# Mutating a minibinder against an ESAT-6-like protein

The target was an ESAT-6-like protein from Bacillota.

Target sequence: MANMSNIDSEQINSAVHQLDEIVAAIANQVARVKEAVAALDKGWVSGVKTEFMSRCQRDEEAMQEMLEQFREISLQLKETAADFDKTENEILSDVSALR

Starting binder sequence: DDDEDDEDFEEFEEEAEEAIEAMEELLELLKKLLKFNPELGKRNKERIKDLAEYIKDDKNALEYLRDVQKAKREMAKKKKKKR

In silico complex, binder last:
């Protein structure tokens, strides 16, 4: 009754899988942006290009660090789901023992 | 004619837009997930804020670069038209 709207381990694991997929997709998209920037570098000569290239270098490093932090959050969520499964199995075992 | 710069900018624009969209999906998912675990939300609040600021800065930078590209194209038209 009181736990009908609470998130459970299956929902957490599904969300973690979605999180991992998005993190991987962002890593791939950053690589594709880097390739597109290299193409611009060949044909684009201006002060804007120089400023843009400097920005891209800073942004790439920052995003790589952020992606690592988000992978850490994914692990923390997986541990939470594992704890729920362990507690549920202990409850089921206790119920079985009572019978 | 010399449209390679425009095509390369359009490719960059498309890839950057897709990166921004993926980051927006990540931000919304993280906000939802950390609502259900307030302890993790508190520990990671600054990381969420940093991502939101990163997205905002990238959107602004992309809009600025679009304006620059448009101005560059207009200057090229005037240069061809000038005597």
């Amino acid at each position: 009754m009181a736990n009908m709207s609470n998130i459970d381990s299956e929902q957490i694991n599904s969300a973690v899988h979605q999180l991992d997929e998005i993190v991987a997709a962002i890593a791939n998209q950053v690589a594709r942006v880097k390739e597109a920037v290299a193409a611009l570098d060949k044909g684009w000569v201006s002060g804007v290009k120089t400023e843009f290239m400097s920005r891209c270098q800073r942004d790439e490093e920052a995003m790589q660090e952020m992606l690592e932090q988000f992978r850490e959050i994914s692990l923390q969520l997986k541990e939470t789901a594992a704890d729920f499964d362990k507690t549920e199995n202990e409850i089921l075992s206790d119920v079985s023992a009572l019978r | 004619d010399d449209d390679e710069d425009d095509e390369d900018f359009e490719e960059f624009e498309e890839e950057a837009e897709e990166a921004i969209e993926a980051m927006e999906e990540l931000l919304e998912l993280l906000k939802k997930l950390l609502k259900f675990n307030p302890e993790l939300g508190k520990r990671n609040k600054e990381r969420i804020k940093d991502l939101a600021e990163y997205i905002k800065d990238d959107k602004n930078a992309l809009e600025y670069l679009r304006d620059v590209q448009k101005a560059k194209r207009e200057m090229a038209k005037k240069k061809k038209k000038k005597r």

All structures and binding effects described here were predicted by computer, not measured in a laboratory.

## Trial 1: E11A and L51N

Against the target, the E11A/L51N variant was predicted to perform far worse than the starting design. Leu51, in the binder's second helix, had rested against target Phe70. Asn51 kept that contact, reached target Met66 and hydrogen-bonded to Gln69, but burying a polar amide among oily side chains was probably costly. Position 11, in the first helix, only grazed target Ala36 in either form.

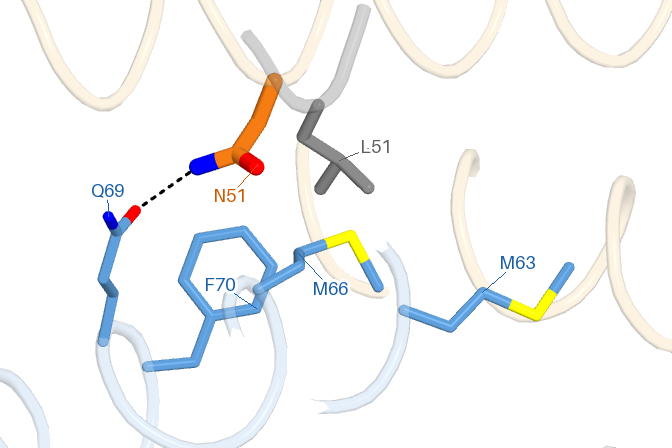
L51N beside target Met66, Gln69 and Phe70, with the old side chain gray, the new one orange and target residues blue. These views use one predicted model apiece and draw its polar contacts as dashes; the text goes by what most predictions agree on, which may be fewer bonds.

## Trial 2: D50M and V68L

The D50M/V68L form was expected to grip the target less tightly. In the binder's second helix, Val68 had touched target Val48, whereas the longer leucine met Trp44 instead. Met50, like the aspartate before it, hardly reached target Met66. Binder Asn44 also lost its hydrogen bond to target Gln76.

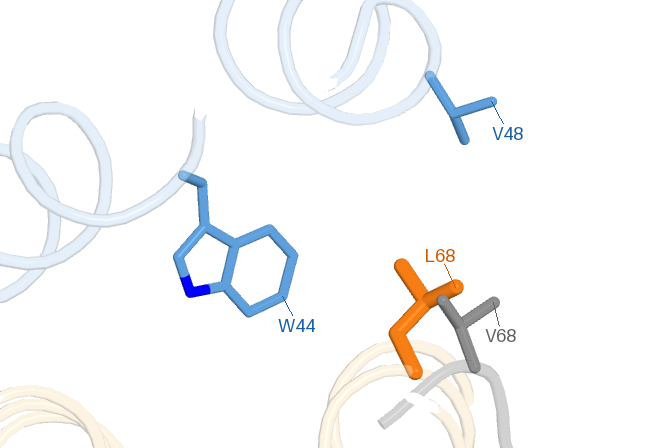
V68L with target Trp44 and Val48.

## Trial 3: L26E and K72Q

Predicted affinity after L26E and K72Q stood below that of the starting design. Leu26, in the binder's first helix, had nestled among target Ile22, Ile26 and Phe70. Glutamate put a charge into this hydrophobic patch, which may explain why the binder shifted and its Tyr54 lost hold of target Asp59. Binder position 72 stayed at the fringe of target Trp44.

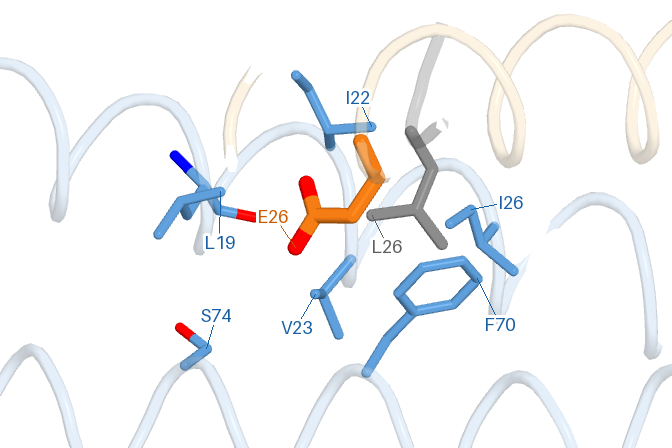
L26E among target Leu19, Ile22, Ile26 and Phe70.

## Trial 4: F36W and Y54A

The computed consequence of F36W and Y54A was weakened binding. Tyr54, in the binder's second helix, had lain against target Asp59, Met63 and Met66 while hydrogen-bonding to the Asp59 backbone. Alanine retained only Met66. Binder Trp36 kept the contact with target Ile7 and added Ala15, apparently too little to replace the tyrosine's ring and hydroxyl.

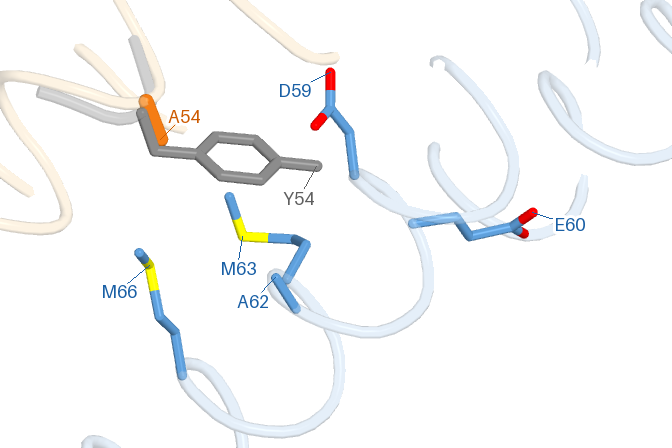
Y54A with target Asp59, Met63 and Met66.

## Trial 5: D8E and E15A

The D8E/E15A variant's engagement with the target likely faded, according to the prediction. Glu15, in the binder's first helix, had hydrogen-bonded to target Gln29, formed a salt bridge with Arg32 and leaned on Val33. The binder now sat differently, with Ala15 skimming target Ala36, Ala39 and Leu40, and Glu8 against target Trp44. That rearrangement obscured each mutation's share.

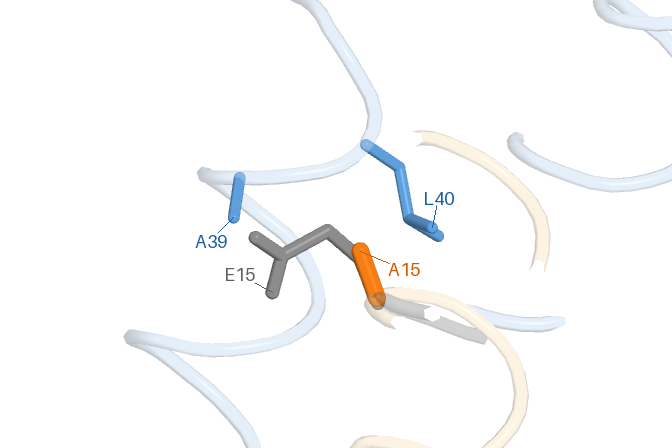
E15A near target Ala39 and Leu40, with the old binder laid onto the new pose.

## Trial 6: A22G and L33R

The A22G/L33R variant was modelled as performing worse than the starting design. Binder Leu33, in the first helix, had touched target Leu77. In a different binding arrangement, Arg33 formed salt bridges with target Asp85 and Glu88, perhaps because its charge suited them better than the original hydrophobic site. Binder Gly22 lost alanine's faint contact with target Ile22 and Ile26.

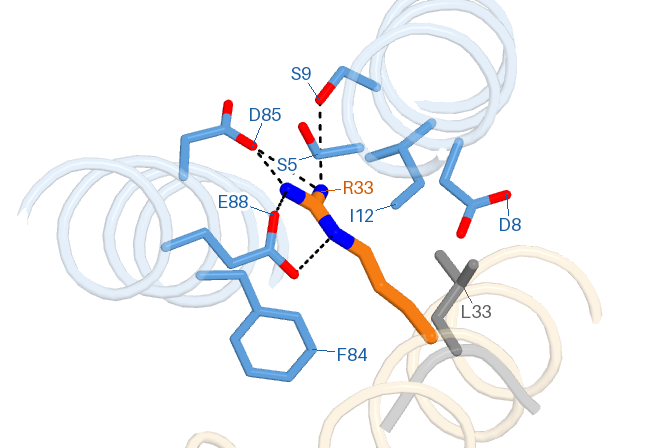
L33R near target Phe84, Asp85 and Glu88, with the old binder laid onto the new pose.

## Trial 7: L29F and D58Q

The L29F/D58Q form was predicted to grip the target about as tightly as the starting design. In the binder's first helix, Phe29 kept leucine's contacts with target Gln18, Leu19 and Ile22 and added Ala15, suggesting room for a ring. In the second, Gln58 replaced a like-charge encounter with target Asp59 by a hydrogen bond. Despite this reasonable chemistry, neither mutation was carried forward.

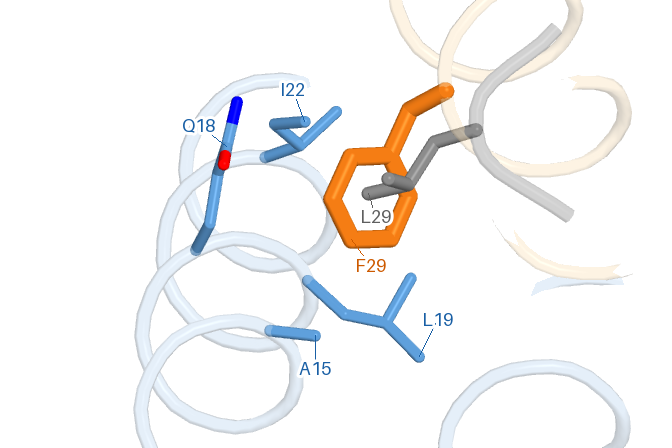
L29F with target Ala15, Gln18, Leu19 and Ile22.

## Trial 8: E25A, L29I and R47S

Computed affinity after E25A, L29I and R47S fell below that of the starting design. Arg47, in the binder's second helix, had formed a salt bridge with target Glu72; the short, neutral serine hydrogen-bonded to Gln69 instead. Binder Ile29 traded target Ile22 for Ala15, while position 25 remained peripheral. The hydrogen bond from binder Asn44 to target Gln76 also disappeared, leaving several possible causes.

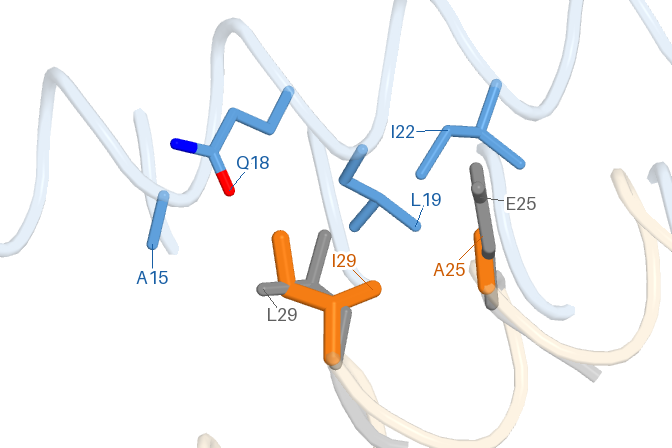
L29I and E25A with target Ala15, Gln18, Leu19 and Ile22.

## Trial 9: R47M and A61S

R47M with A61S weakened binding in the model. Binder Met47 spread across target Gln69, Phe70 and Ile73 but could not pair with Glu72, and binder Asn44 again let go of target Gln76. Further along the second helix, Ser61 gained a hydrogen bond to target Arg55. Together with the previous trial, this hinted that the charge of Arg47 mattered.

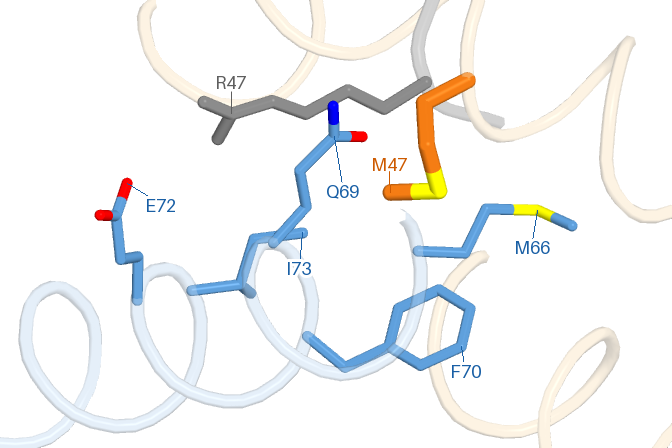
R47M with target Gln69, Phe70, Glu72 and Ile73.

## Trial 10: L26V, L33V and D58W

The L26V/L33V/D58W variant's predicted engagement with the target faded sharply. Binder Val26 and Val33 kept their hydrophobic partners and added target Leu19 and Ala15, respectively, while binder Trp58 met target Val33. These contacts did not explain the decline. Valine is shorter than leucine and less suited to helices, so the first helix may have fitted less snugly.

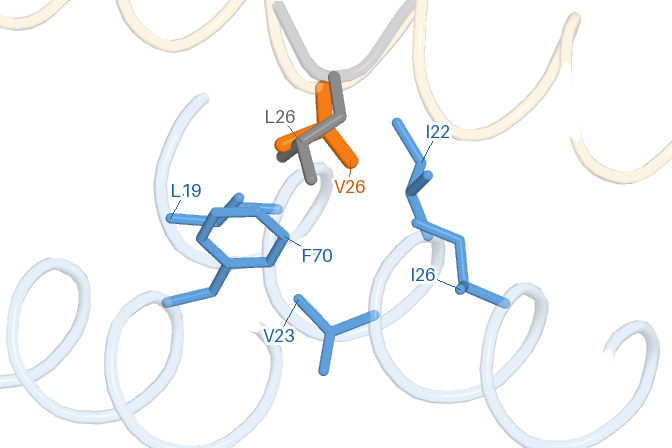
L26V among target Leu19, Ile22, Ile26 and Phe70.

## Trial 11: D5L, E15S and N44E

Against the target, the D5L/E15S/N44E variant was expected to perform on par with the starting design. Binder Ser15 lost the hydrogen bonds to target Gln29 and the salt bridge to Arg32, but binder Glu11 and Glu18 paired with that arginine instead. Binder Leu5 gained contact with target Trp44, while Glu44 lacked asparagine's hydrogen bond to target Gln76. Gains and losses may have cancelled, and the starting design stayed.

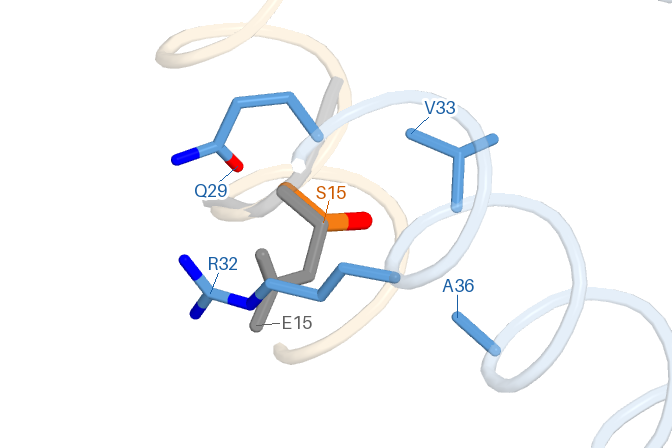
E15S with target Gln29, Arg32 and Val33.

## Trial 12: D8L, D50E and L65M

The D8L/D50E/L65M form was computed to grip the target far less tightly. Binder Leu8 touched target Ala39, Glu50 scarcely reached target Gln69, and Met65 kept leucine's contact with target Phe52. The binder shifted, however, pulling its Asn44 off target Ile73 and its Tyr54 off target Met63 and the Asp59 backbone. Which mutation drove the movement was unclear.

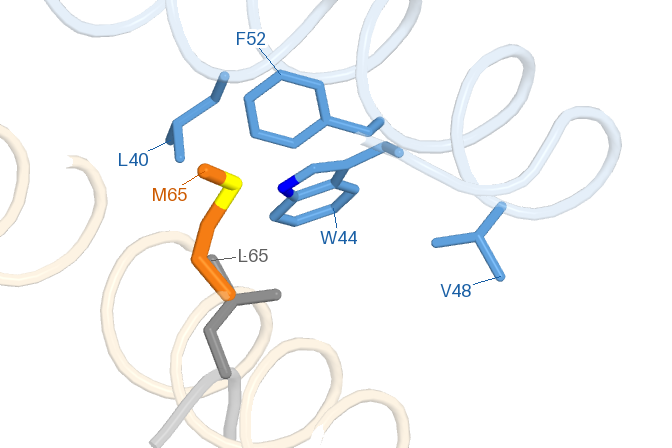
L65M with target Leu40, Trp44, Val48 and Phe52.

## Trial 13: D5A and F9L

Predicted affinity after D5A and F9L stood above that of the starting design. Near the start of the binder's first helix, Asp5 had only brushed target Gly43, whereas Ala5 settled against Trp44. Binder Leu9 preserved phenylalanine's contacts with target Leu40 and Trp44. Removing a charge and trimming a ring may have improved the fit to this hydrophobic spot. Both mutations were carried forward in the best design so far.

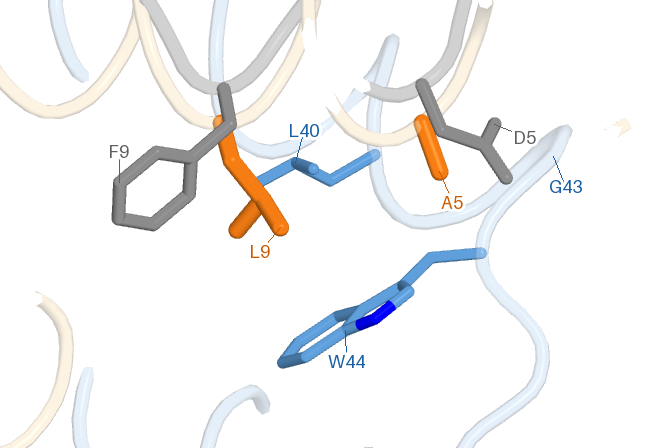
F9L and D5A with target Leu40, Gly43 and Trp44.

## Trial 14: L9F, L29K and N44Y

The modelled consequence of L9F, L29K and N44Y was weaker binding than in the best design so far. Restored to binder position 9, phenylalanine touched target Leu40 but missed Trp44. Binder Lys29 hydrogen-bonded to target Gln18 and traded Leu19 for Ile22, bringing charge to a largely nonpolar site. Binder Tyr44 lost the hydrogen bond to target Gln76, and the salt bridge from binder Arg47 to target Glu72 also broke.

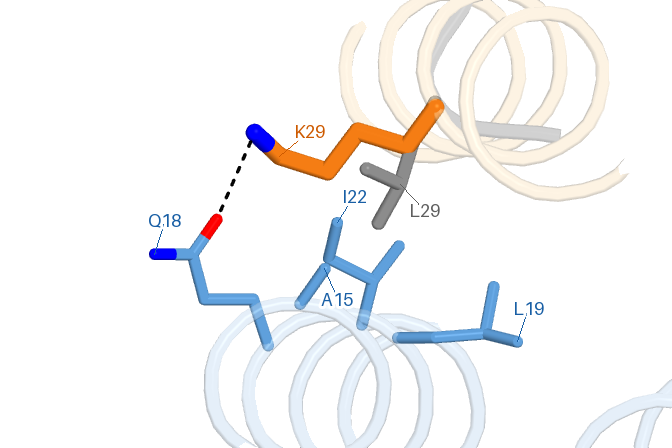
L29K with target Ala15, Gln18, Leu19 and Ile22.

## Trial 15: L9I and L30N

The L9I/L30N variant's engagement with the target was predicted to fade greatly. Leu30, in the binder's first helix, had bridged target Leu19, Phe70 and Ile73, while the polar asparagine held no lasting contact. Binder Ile9 lost target Trp44 and hardly reached Leu40. The binder's polar links to target Glu72 and Gln76 vanished too. Loosening two hydrophobic anchors together was the probable cause.

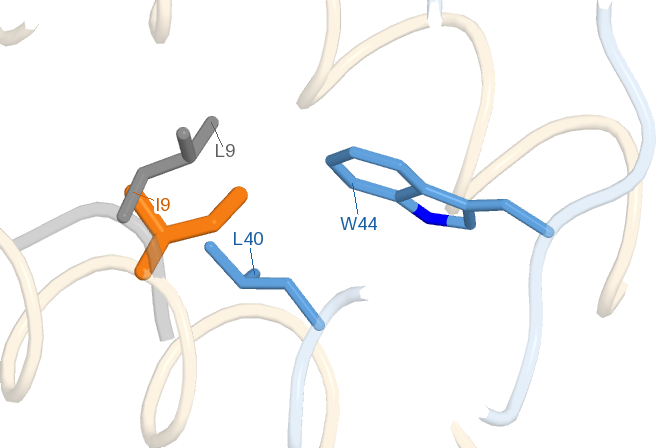
L9I with target Leu40 and Trp44.

## Trial 16: E15D and A16V

The E15D/A16V variant was computed to perform worse than the best design so far. Binder Asp15 stayed against target Arg32 and Val33 and kept a backbone hydrogen bond with Gln29, but the shorter side chain lost its own bond to that glutamine. Binder Val16 pressed closer to target Val33. Since serine at position 15 had been tolerated, the lost bond may have mattered less than the poor fit of aspartate and valine to a helix.

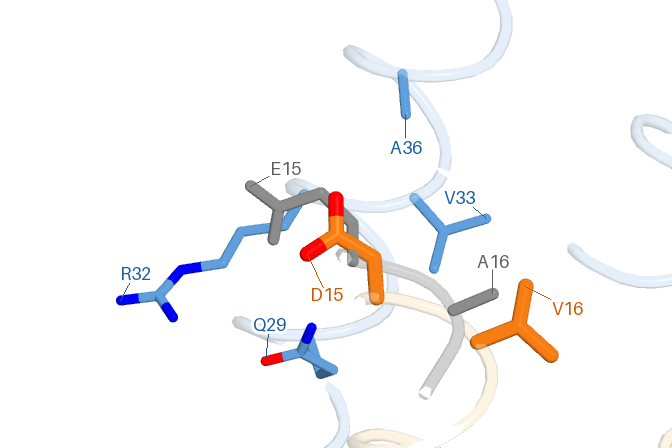
E15D and A16V with target Gln29, Arg32 and Val33.

## Trial 17: A19G, E25K and N37F

The A19G/E25K/N37F form was expected to grip the target more tightly than the best design so far. Asn37, in the loop between the binder's helices, had only grazed target Thr80. Phenylalanine reached target Ile12, Leu77, Thr80 and Phe84, covering a mostly hydrophobic patch. Binder Gly19 drew away from target Gln29, as Glu15 lost its backbone hydrogen bond there, and Lys25 stayed peripheral. The new ring seemed the likeliest source of the gain, although it was never tested alone. All three mutations were kept.

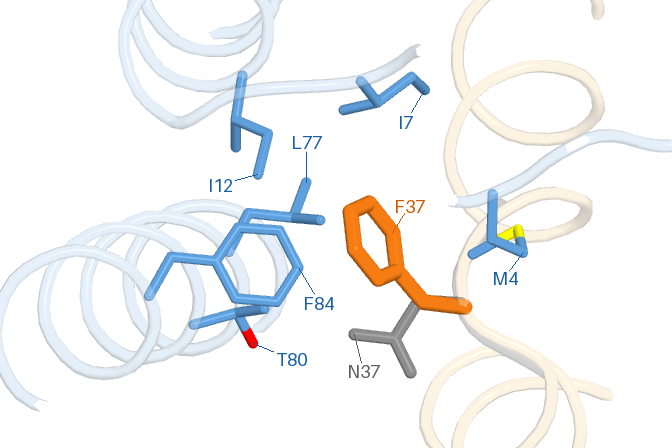
N37F with target Ile12, Leu77, Thr80 and Phe84.

## Trial 18: F12G, Y64K and K77E

Modelled affinity after F12G, Y64K and K77E stood far below that of the best design so far. Phe12, in the binder's first helix, had lain against target Val33, Val37 and Phe52, whereas glycine merely skirted Ala36. Binder positions 64 and 77 made no lasting target contact before or after. Losing the ring, and perhaps some helix stability, was therefore the most plausible explanation.

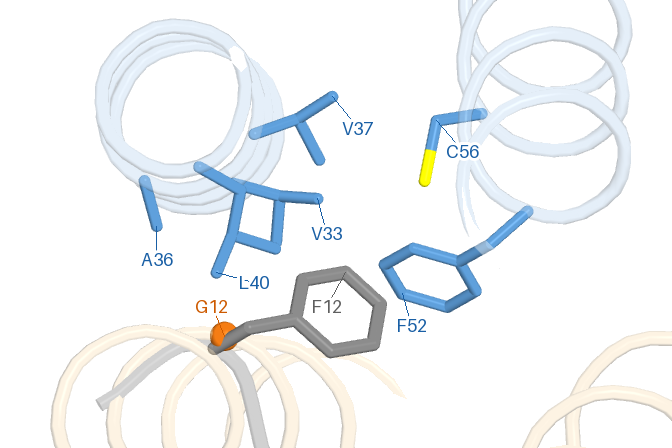
F12G with target Val33, Ala36, Val37 and Phe52.

## The resulting design and the target's preferences

The best design overall came from trial 17 and carried D5A, F9L, A19G, E25K and N37F. Its interface was modelled with confidence, and it was predicted to bind better than the starting design.

Final binder sequence: DDDEADEDLEEFEEEAEEGIEAMEKLLELLKKLLKFFPELGKRNKERIKDLAEYIKDDKNALEYLRDVQKAKREMAKKKKKKR

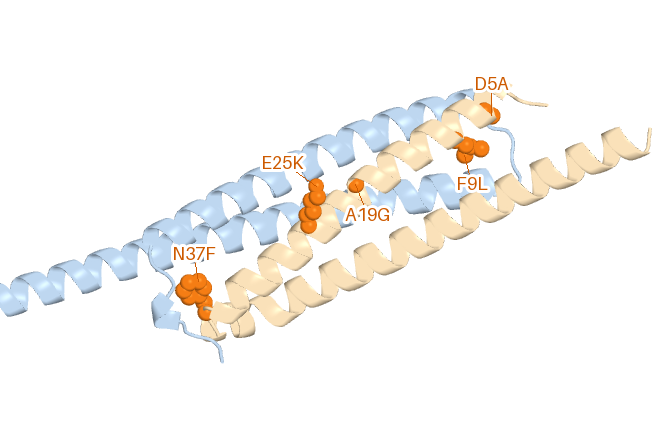
The whole final complex, with the target pale blue, the binder pale orange and side chains that differ from the start as orange spheres.

Because mutations always came in groups, preferences at single positions remained inferences. The predictions favored a long hydrophobic binding face. At one end, binder Ala5 and Leu9 met target Trp44, and Phe12 covered target Val33, Val37 and Phe52. In the middle, leucines at binder positions 26, 30 and 51 surrounded target Phe70. At the other end, binder Leu33 and the loop's Phe37 covered nonpolar target surface, the latter around Leu77 and Phe84. Binder position 29 accommodated leucine or phenylalanine.

Along the edges, the predictions favored keeping binder Arg47 opposite target Glu72 and Tyr54 against the target's Asp59 backbone and nearby methionines. The polar bonds of binder Glu15 and Asn44 appeared more negotiable. The modelled results argued against putting charged or polar side chains at the hydrophobic anchors, shrinking Phe12 or Tyr54, or replacing interface leucines with valine or isoleucine, even when new contacts appeared in exchange.